# Designing a minibinder against an HTH gntR-type domain-containing protein

Target, an HTH gntR-type domain-containing protein: MYDKTNPVAQVRNRIVQGRGPPTRTHQPQRGSPMFQTSNALRRNVHSQVTDRVGSSIVRGEIGIGETLPPEMQICEMMDVSRTVVREAIRTLTGKGLIESRPKSGTRVRPAEQWNQLDPDVLRWHLETSDMDQYLAKLFQLRTAVEPAAAALAATHASEDDIALIRTGCDGMEAARTDEAFVAADITFHQAIYFATRNEFFWPIAQMFEITLRQSFAIAATGSHRPRALIEHRAVLDAIAAGDADAAREATVVLLAHSADDLVRIRGREFETAPRPARKR

Starting minibinder: EDELERLFERFMRAIRRFKRLRRSGDDDDDDRSELIEDFAELFEEISENGYTAYELIHRYYRFRRRQ

Predicted structure:
């Protein structure tokens, strides 16, 4: 049952109006940089609506099984056109968060059906009060997968793959800001997934970019750069030597120390093992 | 677009320079300092422009495949 929800409390700030160019018209003109800029502006407005509704779903402000407000009400709440809202609905449907049924409106799907690894869905989870628990679960996934990826990289990496991984290490050494250090660290880990030469690992690299940026920004406040650099170079050296067991083991060490840092900074909620249910 | 292409060219330059230094086996202070500065500028620009390392790495692998 749809009750009369507080329609705009979380959007009381002025939202950028959907006054940009017409929504997502394909190929408005050939080769014009100005028209490509117009497309970016339309995507920006579309992204704002998608982000607002998507984050409301992920936060539980619109609960599982609940019906979304009618499209016209969303148009009014966010001061955007029906076309923009329809595109946001299509996008959220594609991410698995909602479904439309004849005569039943648009409902939030069970969380098991959400594309949890979608970059936007991941980002929305990281913007919740449960961020630390979510990051801990993502770190569990890294711990299960990344050592195996490093071992495969040691077996399959070409000389060029190894050079790309080293770009991350050298970038970490060269970095003069936390942001540059994090970008290089992410490059290092992503290059390893590509170096496996197994395309089924590559989407994992993309998924991790969003979440690692948040996790590393938190960890950077704890400052362990000299240790981190040594540990990253140990992984690189093992891969370059073609030593799969050493690459796996070095990656386990790296990830364990990264997890310890996050627990130290964020507290026990960041532990990787699930606990019996906690009362809310 | 032009920014992503410029970043990619800098990315490729850093990789090629690293490969030359590795082949020579000579890691003198001047050559390493220049490479370090190249990487510092590269990763600063990546972070400032909002491009992801994934986009550059993916472009690198597409480039290699065409070679």
């Amino acid at each position: 049952m749809y009750d009369k929800t507080n329609p705009v409390a979380q959007v009381r700030n002025r939202i950028v109006q959907g006054r940009g160019p017409p929504t997502r018209t394909h190929q408005p003109q050939r080769g014009s940089p100005m028209f490509q800029t117009s497309n970016a502006l339309r995507r920006n407005v579309h992204s704002q609506v998608t982000d607002r509704v998507g984050s409301s779903i992920v936060r539980g402000e619109i609960g599982i099984g609940e019906t979304l407000p009618p499209e016209m009400q969303i148009c009014e709440m966010m001061d955007v056109s029906r076309t923009v809202v329809r595109e946001a609905i299509r996008t959220l449907t594609g991410k698995g968060l909602i479904e439309s049924r004849p005569k039943s409106g648009t409902r939030v799907r069970p969380a098991e059906q959400w594309n949890q690894l979608d970059p936007d869905v991941l980002r929305w989870h990281l913007e919740t009060s449960d961020m630390d628990q979510y990051l801990a679960k993502l770190f569990q996934l890294r711990t299960a997968v990344e050592p195996a990826a490093a071992a495969l990289a040691a077996t399959h990496a070409s000389e060029d793959d190894i050079a790309l991984i080293r770009t991350g290490c050298d970038g970490m050494e060269a970095a003069r800001t936390d942001e540059a250090f994090v970008a290089a660290d992410i490059t290092f880990h992503q290059a390893i997934y590509f170096a496996t030469r197994n395309e089924f690992f590559w989407p994992i690299a993309q998924m991790f970019e969003i979440t690692l940026r948040q996790s590393f920004a938190i960890a950077a406040t704890g400052s362990h750069r000299p240790r981190a650099l040594i540990e990253h170079r140990a992984v690189l050296d093992a891969i370059a030597a073609g030593d799969a067991d050493a690459a796996r083991e070095a990656t386990v060490v790296l990830l364990a120390h990264s997890a310890d840092d996050l627990v130290r900074i964020r507290g026990r909620e960041f532990e990787t093992a699930p606990r019996p249910a906690r009362k809310r | 677009e032009d920014e992503l292409e410029r970043l990619f060219e800098r990315f490729m330059r850093a990789i090629r320079r690293f490969k030359r230094l590795r082949r020579s086996g000579d890691d003198d202070d001047d050559d390493r300092s220049e490479l370090i500065e190249d990487f510092a500028e590269l990763f600063e620009e990546i972070s400032e422009n909002g491009y992801t390392a994934y986009e550059l790495i993916h472009r690198y692998y597409r480039f290699r495949r065409r070679q």

Every structure and outcome here came from computer prediction, with nothing measured in a laboratory.

## The binder's first helix

The first design changed Phe11 to Leu and Arg23 to Ile, both in the binder's first helix, and was predicted to bind more tightly than the starting sequence. Leucine rested against the target's Leu164, as the larger phenylalanine had, so an aromatic ring seemed unnecessary there. Neither residue at position 23 kept a consistent contact with the target. Elsewhere, the binder's Glu44 reached target Ala180 and its Tyr54 settled against Gln190, while its Ile57 left Ala191. Neither substitution could be credited alone, and both were carried forward as the running best.

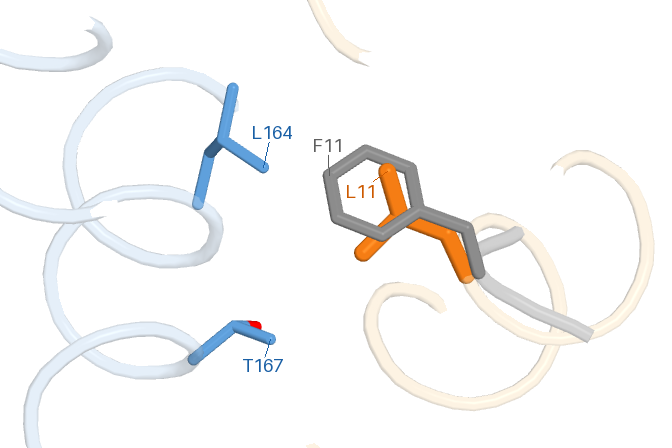
Phe11 to Leu near target Leu164 and Thr167, with the old binder overlaid on the new pose, the old side chain gray, the new one orange and target residues blue. Each close-up shows one of several predicted models, with close polar atoms joined by dashes; a bond that most other predictions lack is treated as absent in the text.

Changing the binder's Phe18 to Ser was predicted to boost binding. The ring had lain against target Arg166 and Asp170, which the small serine only grazed. The binder's Arg22 now lay along Arg166 and its Tyr60 met Asp160, although several contacts disappeared, including the salt bridge from its Lys19 to Asp160. A small polar residue may have suited this charged patch better than a bulky hydrophobic ring. Ser18 joined the running best.

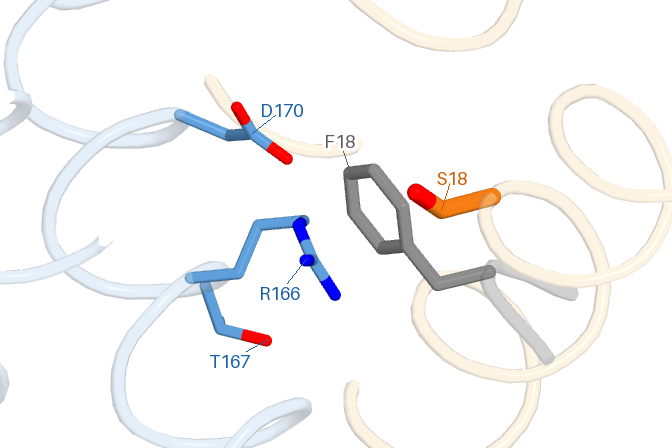
Phe18 to Ser, with target Arg166, Thr167 and Asp170.

## The faces of the second and third helices

Phe39 to Met, in the binder's second helix, was predicted to be tolerated, with essentially no change. Methionine covered target Thr167 and Asp170 just as phenylalanine had, while binder Leu11 regained Leu164 and binder Lys19 regained Asp160. A flexible hydrophobic chain could apparently stand in for the ring, but the running best kept Phe39.

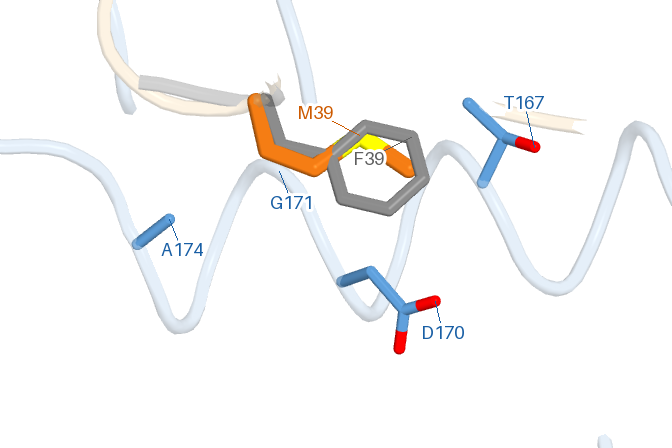
Phe39 to Met, with target Thr167, Asp170, Gly171 and Ala174.

The next design combined Glu44 to Pro in the second helix with Ile57 to Leu in the third, and predicted affinity decreased sharply. Proline touched target Ala180 but gave up the glutamate's salt bridge to Arg176. Ile57 had fitted against target Leu164, Gln190 and Phe194, whereas leucine retained only Leu164. The binder also lost contacts from Phe43 to Ala180 and from Ser47 to Glu179, along with Ala53's backbone hydrogen bond to Glu209.

Either substitution could have been responsible. Proline lacks the backbone hydrogen that a helix needs for its internal bonding, and leucine branches at a different carbon from isoleucine, so it fills space differently. Both were discarded.

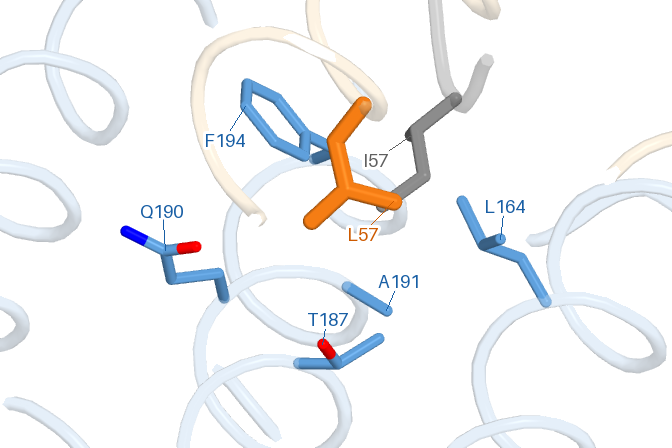
Ile57 to Leu, with target Leu164, Thr187, Gln190, Ala191 and Phe194.

Ala53 to Gly together with Tyr60 to Met, both in the binder's third helix, came out behind the running best in the prediction. Ala53 had made a backbone hydrogen bond to target Glu209. Glycine lost it and merely brushed Thr187 and Gln190, and the neighboring Tyr54 lost its own backbone bond to Glu209. Methionine preserved Tyr60's contact with target Leu164, but not its packing or hydrogen bond at Asp160. Glycine's flexibility may have loosened the start of the helix, though the missing tyrosine could also have explained the result. Neither was kept.

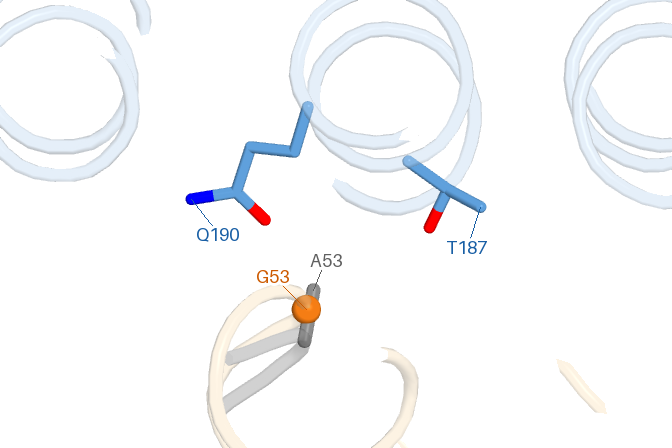
Ala53 to Gly near target Thr187 and Gln190, with the old binder overlaid on the new pose.

## The edge of the first helix

The binder's Lys19 to Arg was predicted to diminish binding. Lysine had no lasting target contact in the running best, and arginine made only a glancing one with Glu159. The binder nevertheless shifted on the target. Its Arg32 gained a salt bridge to Glu173, but its Ala53 and Tyr54 lost their backbone bonds to Glu209, and its Tyr60 lost the bond to Asp160. Those losses may have mattered, although the local contacts did not explain the movement. Lys19 stayed.

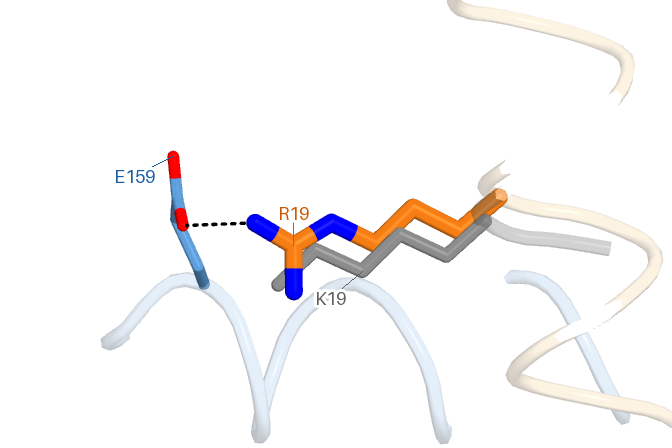
Lys19 to Arg, with target Glu159.

## The pocket around target Gly171

Phe43 to Tyr, in the binder's second helix, came out level in the prediction. Phenylalanine sat among target Thr167, Gly171, Ala180, Ala183, Ala184 and Thr187, small residues that left room for a ring. Tyrosine kept these contacts except for Ala180, and it hydrogen-bonded to both the side chain and the backbone of Thr167. Burying a hydroxyl means stripping away its water, a cost that the new bonds may only have repaid. The running best retained Phe43.

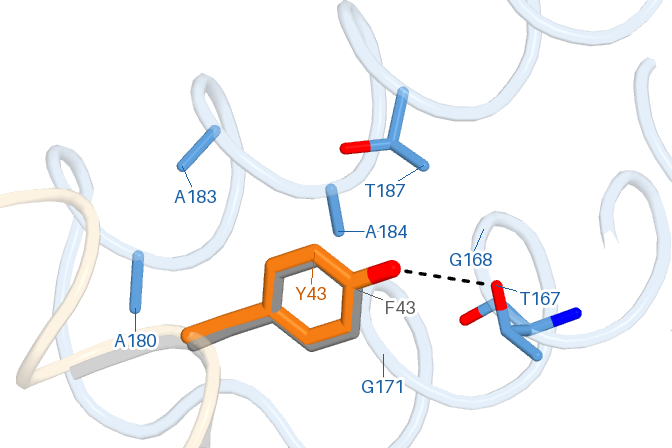
Phe43 to Tyr, with target Thr167, Gly168, Gly171, Ala180, Ala183, Ala184 and Thr187.

At the same binder position, Phe43 to Trp was predicted to be severely damaging. Tryptophan still touched target Gly171, Ala183, Ala184 and Thr187, but lost Thr167 and Ala180. Given the tyrosine result, the pocket seemed able to accept a hydroxyl on the ring but not a broad fused ring system. Tryptophan was dropped.

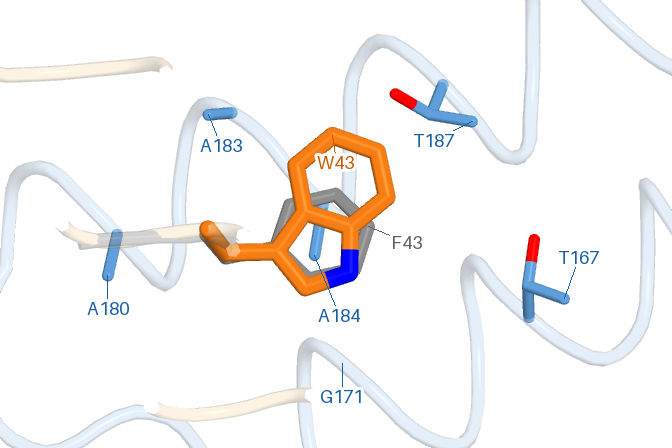
Phe43 to Trp, with target Thr167, Gly171, Ala180, Ala183, Ala184 and Thr187.

## The loop beside target Glu209

Predicted affinity increased when Thr52, in the loop before the binder's third helix, was changed to Ser. Threonine had simply leaned on target Glu209, whereas serine formed a hydrogen bond with it. Both carry a hydroxyl, but without threonine's methyl group it may have turned more freely toward the carboxylate. The binder's Ile57 also recovered target Ala191, while its Phe43 left Ala180 and its Tyr54 lost a backbone bond to Gln190. Ser52 entered the running best.

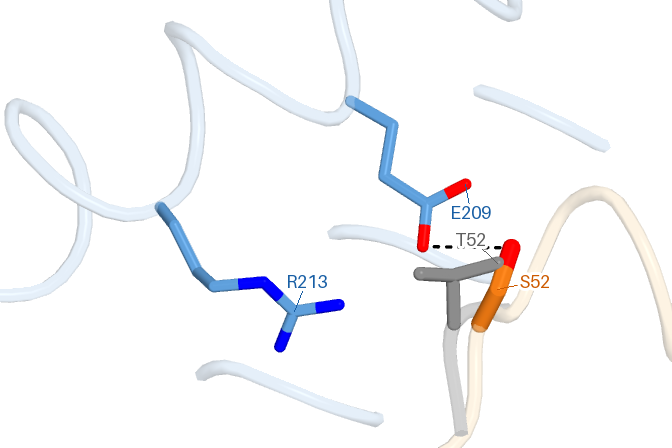
Thr52 to Ser, with target Glu209 and Arg213.

## The flanks of the first and second helices

The binder's Glu44 to Asp left predicted binding about the same. In the current running best, glutamate only skimmed target Arg176 and Ala180, while the shorter aspartate formed a salt bridge with Arg176. Charge pairs at the rim of an interface compete with water, which may have been why this one brought no gain. Aspartate was not adopted.

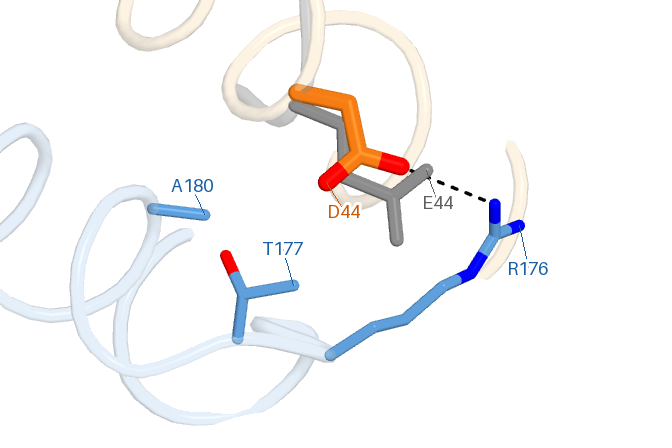
Glu44 to Asp, with target Arg176, Thr177 and Ala180.

With Ile15 changed to Phe in its first helix, the binder was predicted to bind more weakly. Isoleucine had been in light contact with target Ala163, Leu164 and Thr167. Phenylalanine pressed against Asp160, Ala163 and Leu164, but the binder's Tyr60 lost both its packing and its hydrogen bond at Asp160. The new ring may have crowded out a more useful neighbor, and Ile15 remained.

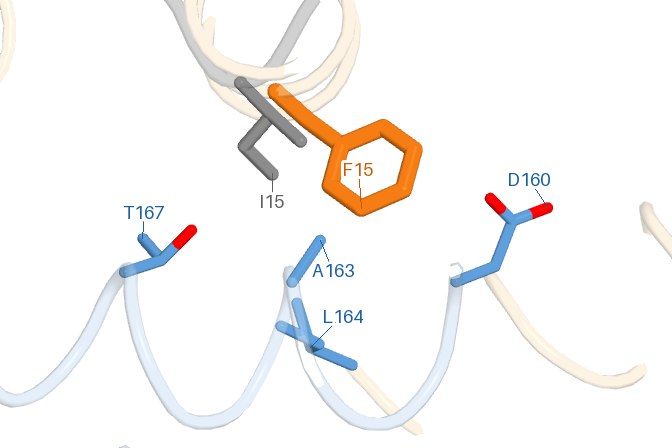
Ile15 to Phe, with target Asp160, Ala163, Leu164 and Thr167.

Glu44 to Lys, a charge reversal on the binder's second helix, was predicted to be advantageous. Lysine kept a faint contact with target Ala180 and none with Arg176. The binder's Ala53 gained packing on Gln190, while its Tyr60 parted from Asp160 and its Tyr61 stopped packing on Asp161. These contacts did not account for the gain. A positive charge might have suited the acidic surroundings, including target Glu179, though no direct pairing appeared. Lys44 became part of the running best.

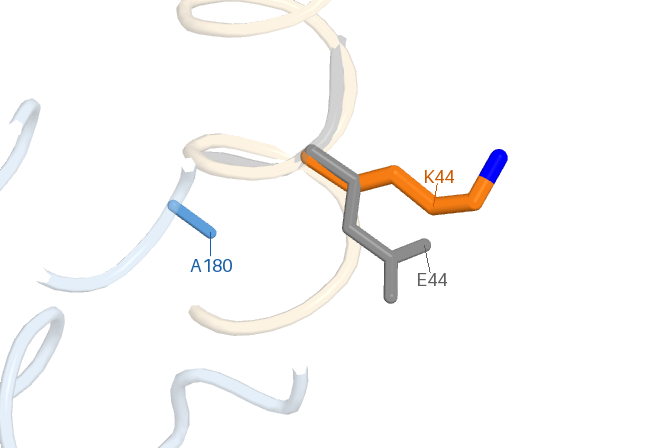
Glu44 to Lys near target Ala180, with the old binder overlaid on the new pose.

## The third helix and its preceding loop

The binder's Ala53 to Gln came out behind in the prediction. Alanine had nestled against target Ile186, Thr187 and Gln190. Glutamine preserved the backbone bond to Glu209, packed on Ala183 and Ile186, and added hydrogen bonds to Thr187, Arg213 and the backbone of Ala183. Farther along the helix, however, the binder's Ile57 lost Ala191, and its Tyr61 lost Leu164 and the hydrogen bond to Asp161, even as Tyr60 returned to Asp160. The longer side chain may have disturbed how the whole helix sat, so alanine was retained.

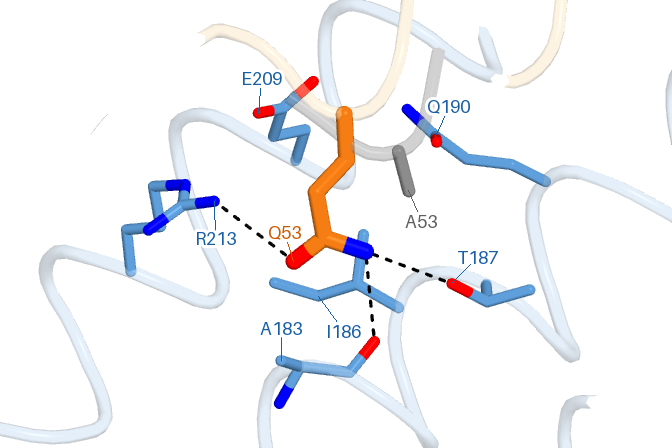
Ala53 to Gln, with target Ala183, Ile186, Thr187, Gln190, Glu209 and Arg213.

Gly50 to His, in the binder's loop, was predicted to diminish binding greatly. Neither residue made a stable contact with the target, yet the binder moved, and its Ala53 came away from Ile186, Thr187 and Gln190. Glycine can adopt backbone angles that are unfavorable for other residues, so it may have enabled the turn that positioned the third helix. The running best kept Gly50.

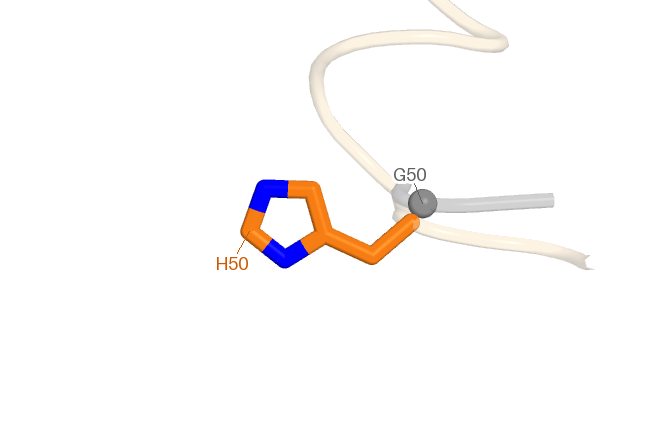
Gly50 to His, with no target residue near enough to be drawn.

A design pairing Ala53 to Ile with Tyr61 to Arg in the third helix was predicted to bind much more weakly. Isoleucine kept the backbone bond to target Glu209 and packed on Ala183, Ile186 and Thr187, but lost Gln190. Arginine replaced tyrosine's hydrogen bond to target Asp161 with a salt bridge and still touched Phe194, but it gave up Leu164 and brought a positive charge close to Arg197. The binder's Tyr54 also left Trp202, and its Ile57 left Ala191. Extra bulk at position 53, charge repulsion at position 61, or both could have been responsible, and neither substitution was carried forward.

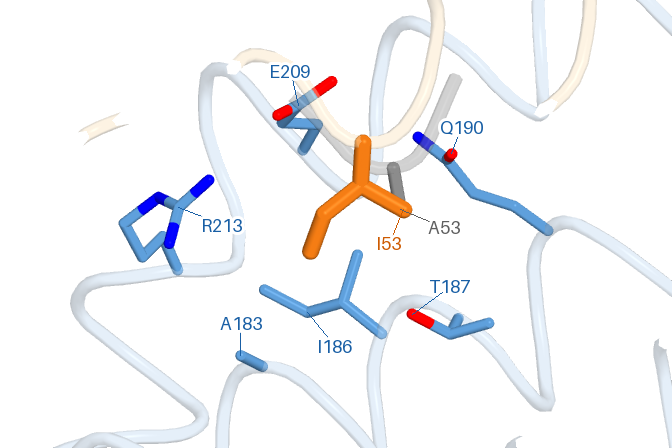
Ala53 to Ile, with target Ala183, Ile186, Thr187, Gln190, Glu209 and Arg213.

## The complete interface

The best design overall carried Phe11 to Leu, Phe18 to Ser, Arg23 to Ile, Glu44 to Lys and Thr52 to Ser. It was predicted to bind far more tightly than the starting minibinder, and its interface was modelled with confidence.

Final sequence: EDELERLFERLMRAIRRSKRLRISGDDDDDDRSELIEDFAELFKEISENGYSAYELIHRYYRFRRRQ

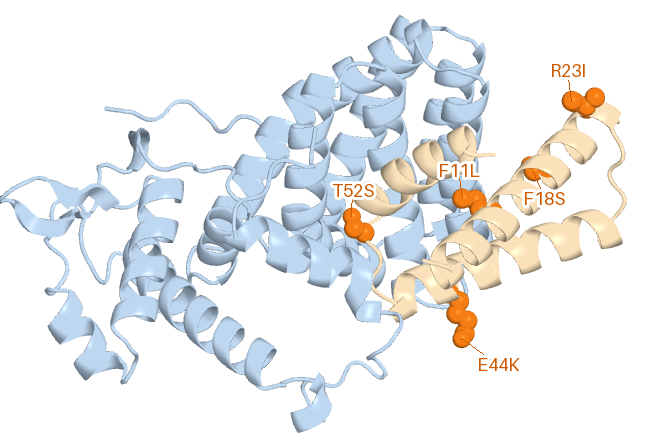
The whole final complex, with the target pale blue, the binder pale orange and side chains that differ from the start as orange spheres.

The predictions favored a binder whose second and third helices carried the interface. Position 43 called for phenylalanine or tyrosine in the pocket around target Gly171, supported by phenylalanine or methionine at position 39. A serine at position 52 and the backbone of binder Ala53 and Tyr54 held target Glu209. The binder's Tyr54, Ile57, His58, Tyr60 and Tyr61 together covered the hydrophobic surface of target Leu164, Ala191, Phe194 and Trp202, although none was tested alone. Around the rim, binder Arg32, Glu37 and Arg64 paired with target Glu173, Arg176 and Asp160, respectively.

The predictions also favored serine over phenylalanine at binder position 18, lysine over glutamate at 44, glycine at 50 and alanine at 53. They argued against tryptophan at 43, phenylalanine at 15, arginine at 19, histidine at 50 and glutamine at 53. Proline at 44, leucine at 57, glycine or isoleucine at 53, methionine at 60 and arginine at 61 were suspect, but appeared only in paired substitutions. Above all, the predictions favored side chains that fitted without disturbing their neighbors, since an added hydrogen bond or salt bridge was often not enough.